Single substitutions in a nanobody designed against a flavin reductase family protein

The target was a flavin reductase family protein from Actinomycetes.

Target sequence: MTVVRPIIDPALLRSVAGRFPTGVTVITTTTSTGPAGFTCQSFTSLSLDPPLIAFNVSRSSDTWPLVREAGTFCVNVLAADQQDTASAFARRHTDRFAGIPYSCLLGNGSPRLSGATAWLEATVDGTYAGGDHLIVIGRVTAAIAGEREEALLFHRGAYGSTGSEAEGLRRAG

Starting nanobody, numbered sequentially along the chain: EVQLVESGGGLVQAGESLRLSCAASGSNFRIYMAGWYRQPPGKQREGVAAITEVGTTIYAESVKGRFAISKANAKNTVYLQMNSLRPEDTAVYYCKVVSKSGAYWGQGTQVTVSS

Predicted complex (target, then binder):
Amino acid sequence: MTVVRPIIDPALLRSVAGRFPTGVTVITTTTSTGPAGFTCQSFTSLSLDPPLIAFNVSRSSDTWPLVREAGTFCVNVLAADQQDTASAFARRHTDRFAGIPYSCLLGNGSPRLSGATAWLEATVDGTYAGGDHLIVIGRVTAAIAGEREEALLFHRGAYGSTGSEAEGLRRAG
Amino acid sequence: EVQLVESGGGLVQAGESLRLSCAASGSNFRIYMAGWYRQPPGKQREGVAAITEVGTTIYAESVKGRFAISKANAKNTVYLQMNSLRPEDTAVYYCKVVSKSGAYWGQGTQVTVSS
């Protein structure tokens, strides 16, 4: 009898799963040493009553422990023209906030990044194991629509946006 | 389930000080953030100062160096020390507390600074 190896390798999984398009968010918080944040494409709404959201974060994240300690965070739903912001918060070992306008006084103390299409402020409600990631549940304490209506998308390893008529293939789906 | 009791408002002359207090009570809750907001006459409510659970303080530019926010965790009380008051600081001041279940606002306390 031959032992069957698992056949799902990480590169294949990432490639196939990436065919599902997502929005792009930046999760921000205020730490004892300043603002912190990271780019997150796994954001989802979870419950209307109670108002819950979720996202997945790597167990190796340098930023998640800071969000956990703070207990509060903001989900910044990025607008179509915020690809550079998404890239900035995905890089390691840099000042991610350099040149990016934000305010900490509008809500729960977490940075609201200017120009986002929406902001969801939340407290950490719980975490659950998910292999090499954690599933983080947040309880929403404020939900705000921004003035920018079009959103940044991530699809097949590339950025796109909603409402792009010049790229008709995206509208066909 | 969360009750906020604000105190310390009143009428003062320019250059004087006031200390606002906001005591939070309720069954077994944790305060993640507390702050003070104000609504000047005829204007929108604006943020004044906030303090996070880890003790980080945040101030509006117009009050930096004059106002100080602090908390007493054992009493679930947040304070706003307002020094060198100016007529433009005249407003209704509101306490805000963020807990796990949501954000809660106080009733507001009037601060009036005469010239």

All structures, and the binding effects inferred from their interfaces, were computed rather than measured.

1. The first variant carried K100R in CDR3, where the lysine lay against target D125 and formed a salt bridge with it. It was predicted to bind about as tightly as the starting design, which remained the parent sequence. The arginine lost the bridge and came close to the like charge of target R139, while binder V54 lost contact with target E69. That these changes cost so little suggested that the salt bridge was dispensable.

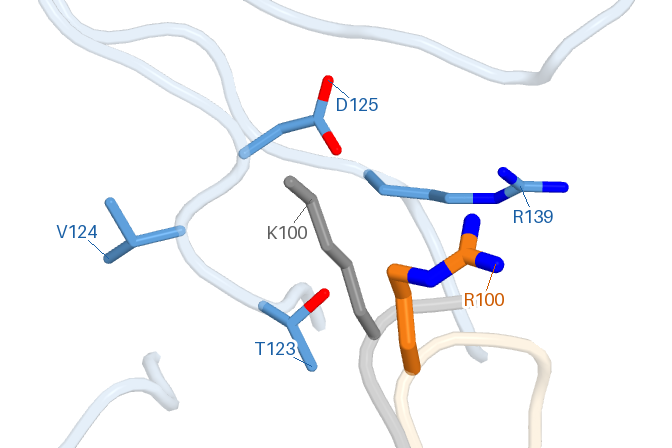
K100R near target T123, V124, D125 and R139, with the old side chain in gray, the new one in orange and target residues in blue. These views use one predicted model apiece and draw its polar contacts as dashes; only those that persist from model to model count as bonds in the text.

2. M33F replaced a CDR1 methionine that rested on target N108. The variant showed improved predicted binding and became the parent sequence. The phenylalanine covered target G107, N108 and G109, although binder I58 no longer reached G109. Glycines leave the backbone exposed, and a flat ring probably lay across this loop more fully than a flexible chain could.

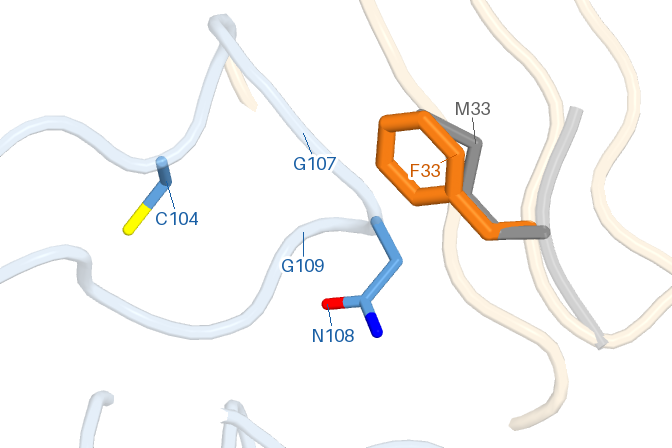
M33F with target C104, G107, N108 and G109.

3. G102N added a side chain to a CDR3 position that only grazed target T141. The modelled interaction was preserved, and the parent sequence was retained. The asparagine came no more than marginally into contact with T141, so its amide apparently had little to offer. The contact of binder V98 with target N108 and the salt bridge from binder K100 both disappeared without evident cost.

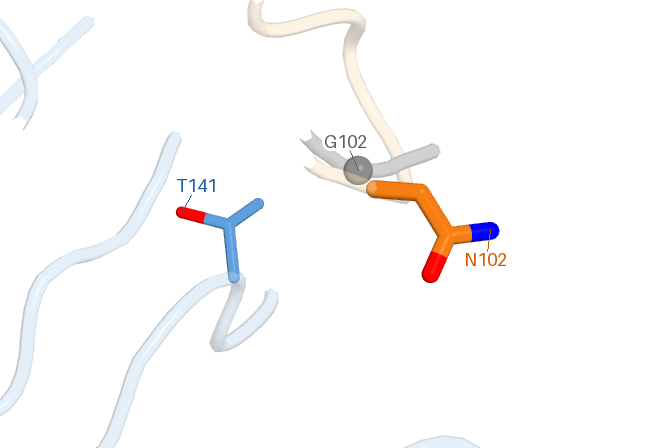
G102N beside target T141.

4. F33H exchanged the ring lying over target G107, N108 and G109 for an imidazole. The resulting nanobody was predicted to be a far looser binder than the parent sequence and was set aside. No reliable binding pose emerged, so its contacts could not be read. Since methionine had been tolerated here, the smaller, more polar histidine may have lacked the hydrophobic surface this position required.

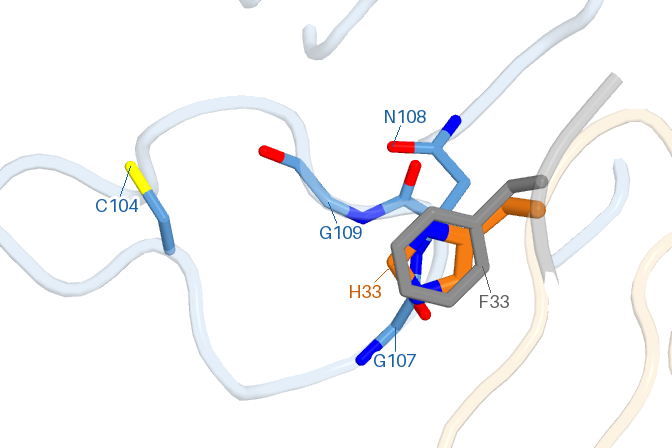
F33H with target C104, G107, N108 and G109.

5. E53R reversed the charge of a CDR2 residue that lay at the fringe of target E69 and A70. This variant showed stronger predicted binding and was carried forward. The arginine settled against A70, at the end of a helical segment, while binder K100 lost its salt bridge to target D125. A positive charge plausibly suited the neighbourhood of E69 better than a negative one, although no salt bridge to that residue appeared.

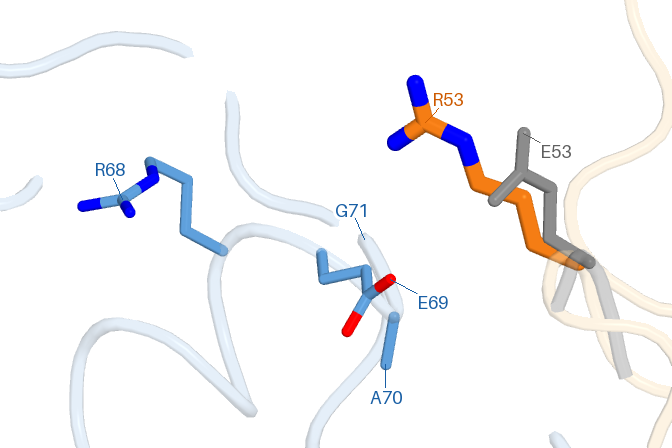
E53R with target R68, E69, A70 and G71.

6. T52M lengthened a CDR2 side chain that sat on T30, in a target strand. The predicted interaction was essentially preserved, and the parent sequence stood. The methionine kept T30 and also reached target G109, but binder R53 came away from target A70. The gain at one position may have been cancelled by the loss at its neighbour.

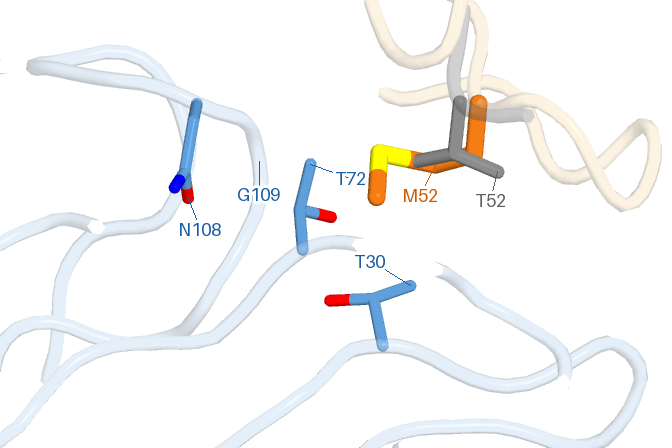
T52M with target T30, T72, N108 and G109.

7. F33E put a carboxylate in place of the CDR1 phenylalanine covering target G107 to G109. The variant was predicted to bind far more loosely than the parent sequence and was not kept. The model could not place it on the target with confidence. Burying a negative charge against an uncharged loop would be costly, which agreed with the response to the polar histidine.

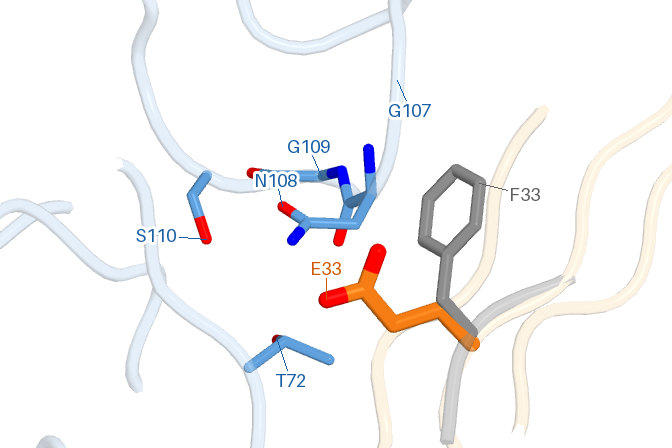
F33E laid onto the pose of the earlier design, with target T72, G107, N108, G109 and S110.

8. S101W introduced a large aromatic residue into CDR3, where the serine scarcely met target R139. The variant showed about the same predicted binding, leaving the parent sequence in place. The tryptophan did lie against R139, a pairing that is often favourable in proteins. Here the added contact brought no clear benefit, perhaps because it lay at the edge of the interface.

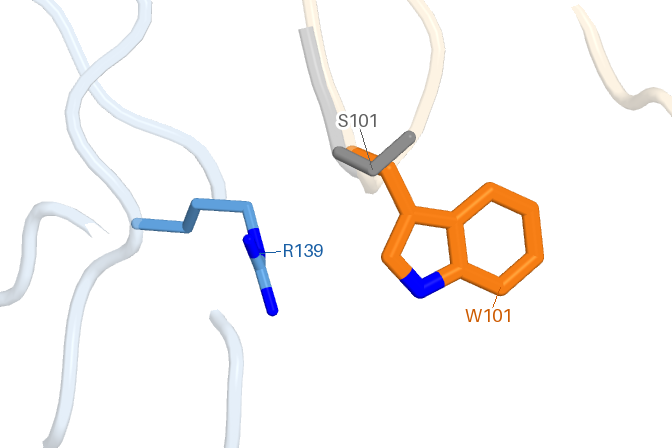
S101W beside target R139.

9. I58F altered the CDR2 residue that contacted C104 and L105 in a target loop. The modelled interaction held at about its previous strength, and the substitution was not adopted. The phenylalanine retained C104 but traded L105 for target T30. One hydrophobic contact appeared to have replaced another of similar value.

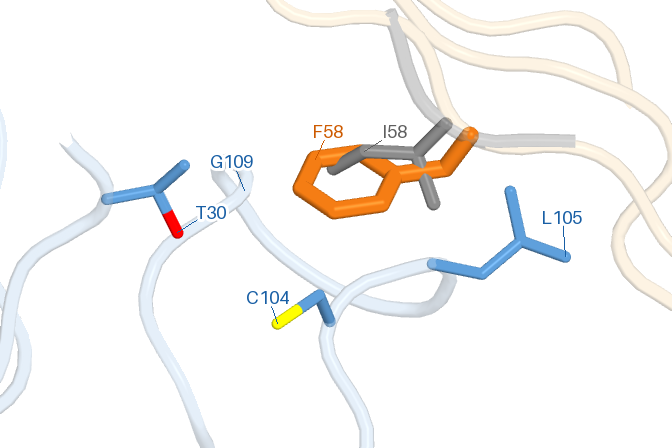
I58F with target T30, C104, L105 and G109.

10. Y32F removed the hydroxyl from a CDR1 tyrosine that spanned target G71, T72 and T123. The resulting binder was predicted to be about as tight as the parent sequence, which was kept. The phenylalanine touched the same target residues, suggesting that the ring made the useful contacts and the hydroxyl added little.

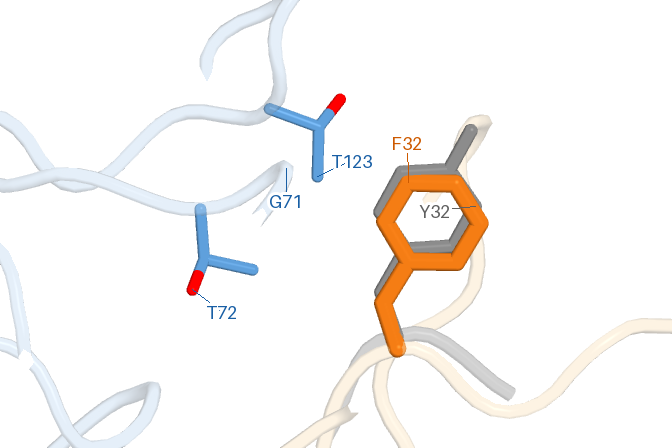
Y32F with target G71, T72 and T123.

11. S101D placed a negative charge at the CDR3 position that brushed target R139. The variant showed no clear change in predicted binding, and the serine was retained. Despite its complementary charge, the aspartate remained in only marginal contact with R139 and formed no salt bridge. With serine, tryptophan and aspartate performing alike, this position seemed to contribute little.

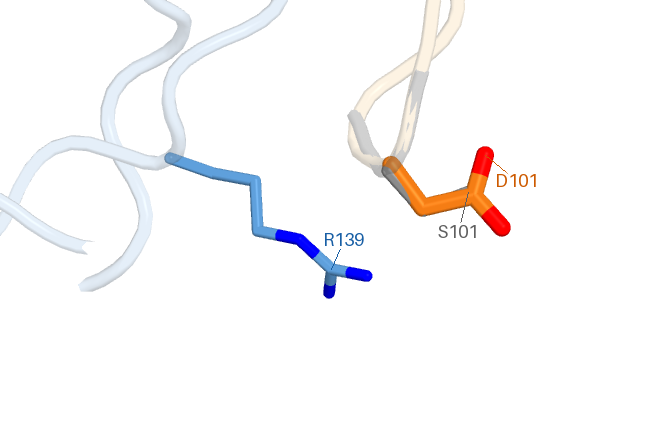
S101D beside target R139.

12. R53I replaced the CDR2 arginine resting on target A70 with a branched hydrophobic residue. The predicted interaction was weakened, so the arginine stayed. The isoleucine also lay against A70, and that contact alone therefore could not explain the difference. The advantage of arginine over both isoleucine and glutamate may have come from its positive charge near target E69.

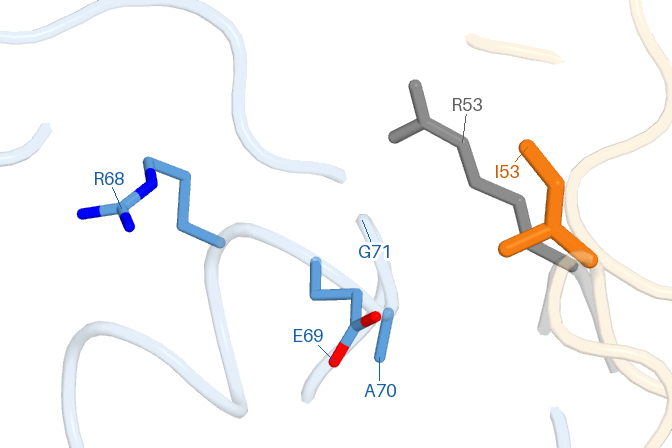
R53I with target R68, E69, A70 and G71.

13. T52I substituted a larger, nonpolar branched residue for the threonine on target T30. This nanobody was predicted to bind about as tightly as the parent sequence and did not replace it. The isoleucine stayed on T30, and binder V54 gained a contact with target S32, but binder R53 again lost target A70. As with methionine, extra bulk may have displaced the neighbouring arginine and offset any gain.

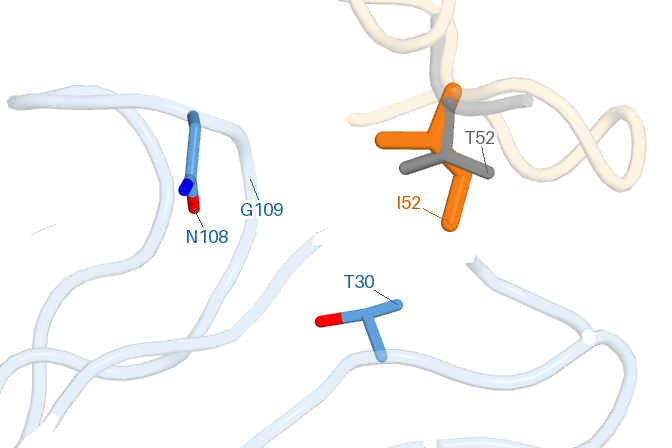
T52I with target T30, N108 and G109.

14. Y32T exchanged the ring spanning target G71, T72 and T123 for a short polar side chain. The variant showed greatly reduced predicted binding and was discarded. The threonine only skimmed target A70 and T72, leaving G71 and T123 without its contact. It was probably too short to cover the surface that tyrosine and phenylalanine had both occupied.

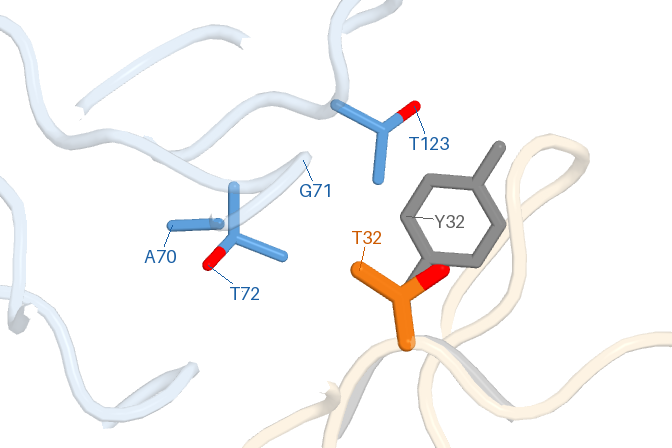
Y32T with target A70, G71, T72 and T123.

15. T52V replaced the hydroxyl of the threonine on target T30 with a methyl group, leaving its size nearly the same. The modelled interaction was strengthened, and this variant became the parent sequence. The valine contacted both T30 and target G109, and binder V54 gained target S32. Unlike methionine and isoleucine, it left binder R53 on target A70. The site thus appeared to favour a nonpolar residue compact enough not to disturb its neighbour.

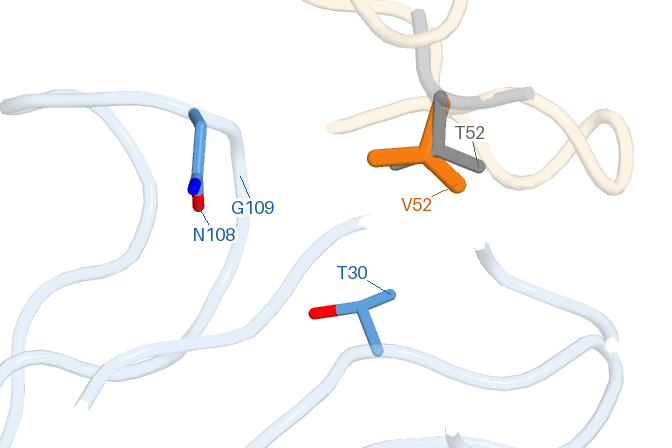
T52V with target T30, N108 and G109.

16. V54R introduced a long, charged side chain into CDR2, where the valine nestled against target T31, S32 and E69. The resulting binder was predicted to be looser than the parent sequence, and the valine was kept. The arginine formed a salt bridge with E69 but gave up the close packing, and binder V52 lost target G109. An ion pair that must compete with water probably could not make up for those contacts.

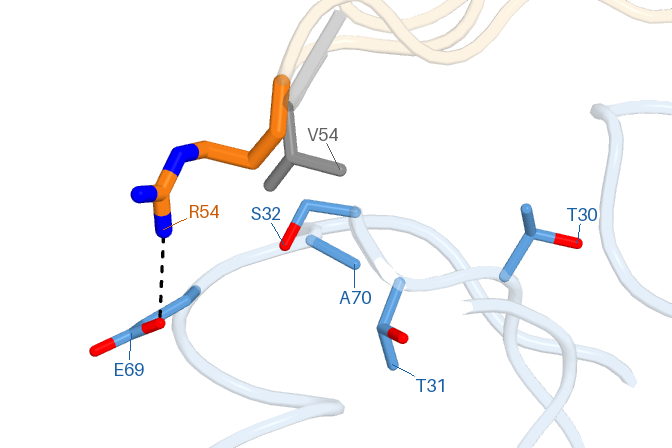
V54R with target T30, T31, S32, E69 and A70.

17. F33E was examined again, now in the parent sequence containing V52, where the phenylalanine still covered target G107 to G109. The variant showed sharply reduced predicted binding and was not retained. Once more, no dependable pose was obtained. The improvement in CDR2 evidently did not compensate for placing a charge at this hydrophobic position.

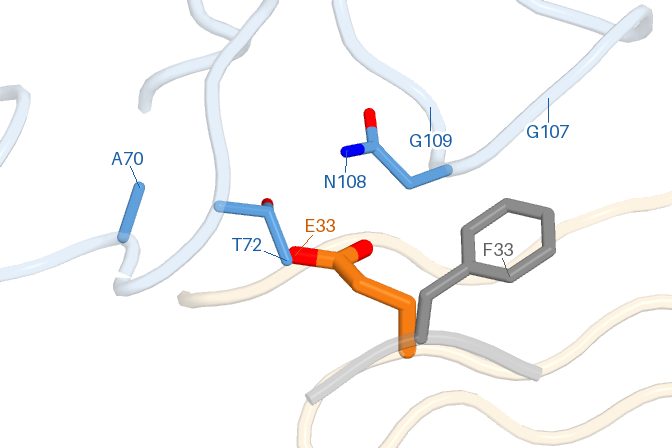
F33E laid onto the pose of the earlier design, with target A70, T72, G107, N108 and G109.

18. Y32V put a small hydrophobic residue in place of the tyrosine lying across target G71, T72 and T123. The predicted interaction was weakened, and the parent sequence was unchanged. The valine held only T72. Its loss was milder than that of threonine, although the two were tested in different parent sequences. Together with the tolerance of phenylalanine, this suggested that hydrophobicity was insufficient without the reach of a ring.

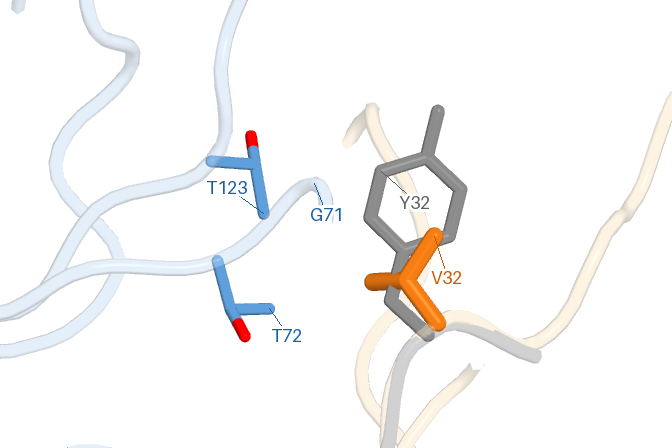
Y32V with target G71, T72 and T123.

The best design overall was M33F+T52V+E53R, which was predicted to bind far better than the starting nanobody and had a confidently modelled interface.

Final sequence: EVQLVESGGGLVQAGESLRLSCAASGSNFRIYFAGWYRQPPGKQREGVAAIVRVGTTIYAESVKGRFAISKANAKNTVYLQMNSLRPEDTAVYYCKVVSKSGAYWGQGTQVTVSS

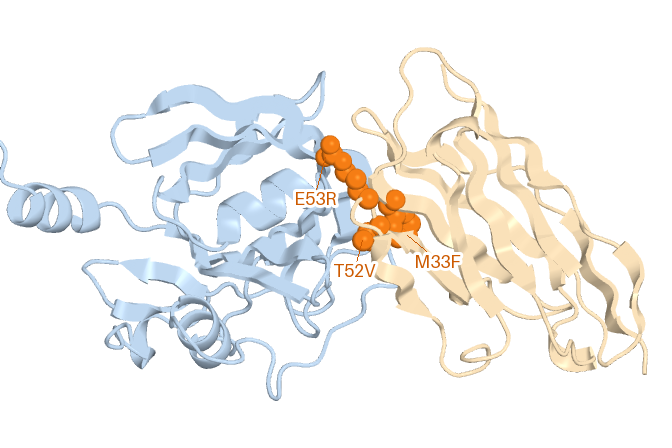
The final complex, with the target in pale blue, the binder in pale orange and the side chains that differ from the start as orange spheres.

The predictions favoured two aromatic residues in CDR1. Binder position 32 needed a ring, either tyrosine or phenylalanine, across target G71, T72 and T123, while position 33 did best with phenylalanine over the target loop from G107 to G109. In CDR2, they favoured a compact nonpolar valine at 52 against target T30 and G109, arginine at 53 on target A70 near the acidic E69, and valine at 54 against target T31, S32 and E69. Binder position 58, beside target C104, accepted either isoleucine or phenylalanine.

The final model also contained hydrogen bonds from binder Y37, T56 and K96 to the backbone of target L105, T31 and G107, respectively, but these residues were never varied and their importance was untested. Binder K100 lay against target D125 and made backbone hydrogen bonds with it and with target T123, yet CDR3 positions 100 to 102 were indifferent to the substitutions tried.

The changes to avoid, according to the predictions, were histidine or glutamate at binder position 33, a short side chain at 32, loss of the arginine at 53, and the exchange of close packing for a salt bridge at 54. Larger residues at 52 brought no gain. Overall, the models favoured well-fitted nonpolar side chains on the target's loops and adjoining strands, with one positive charge near its helical segment.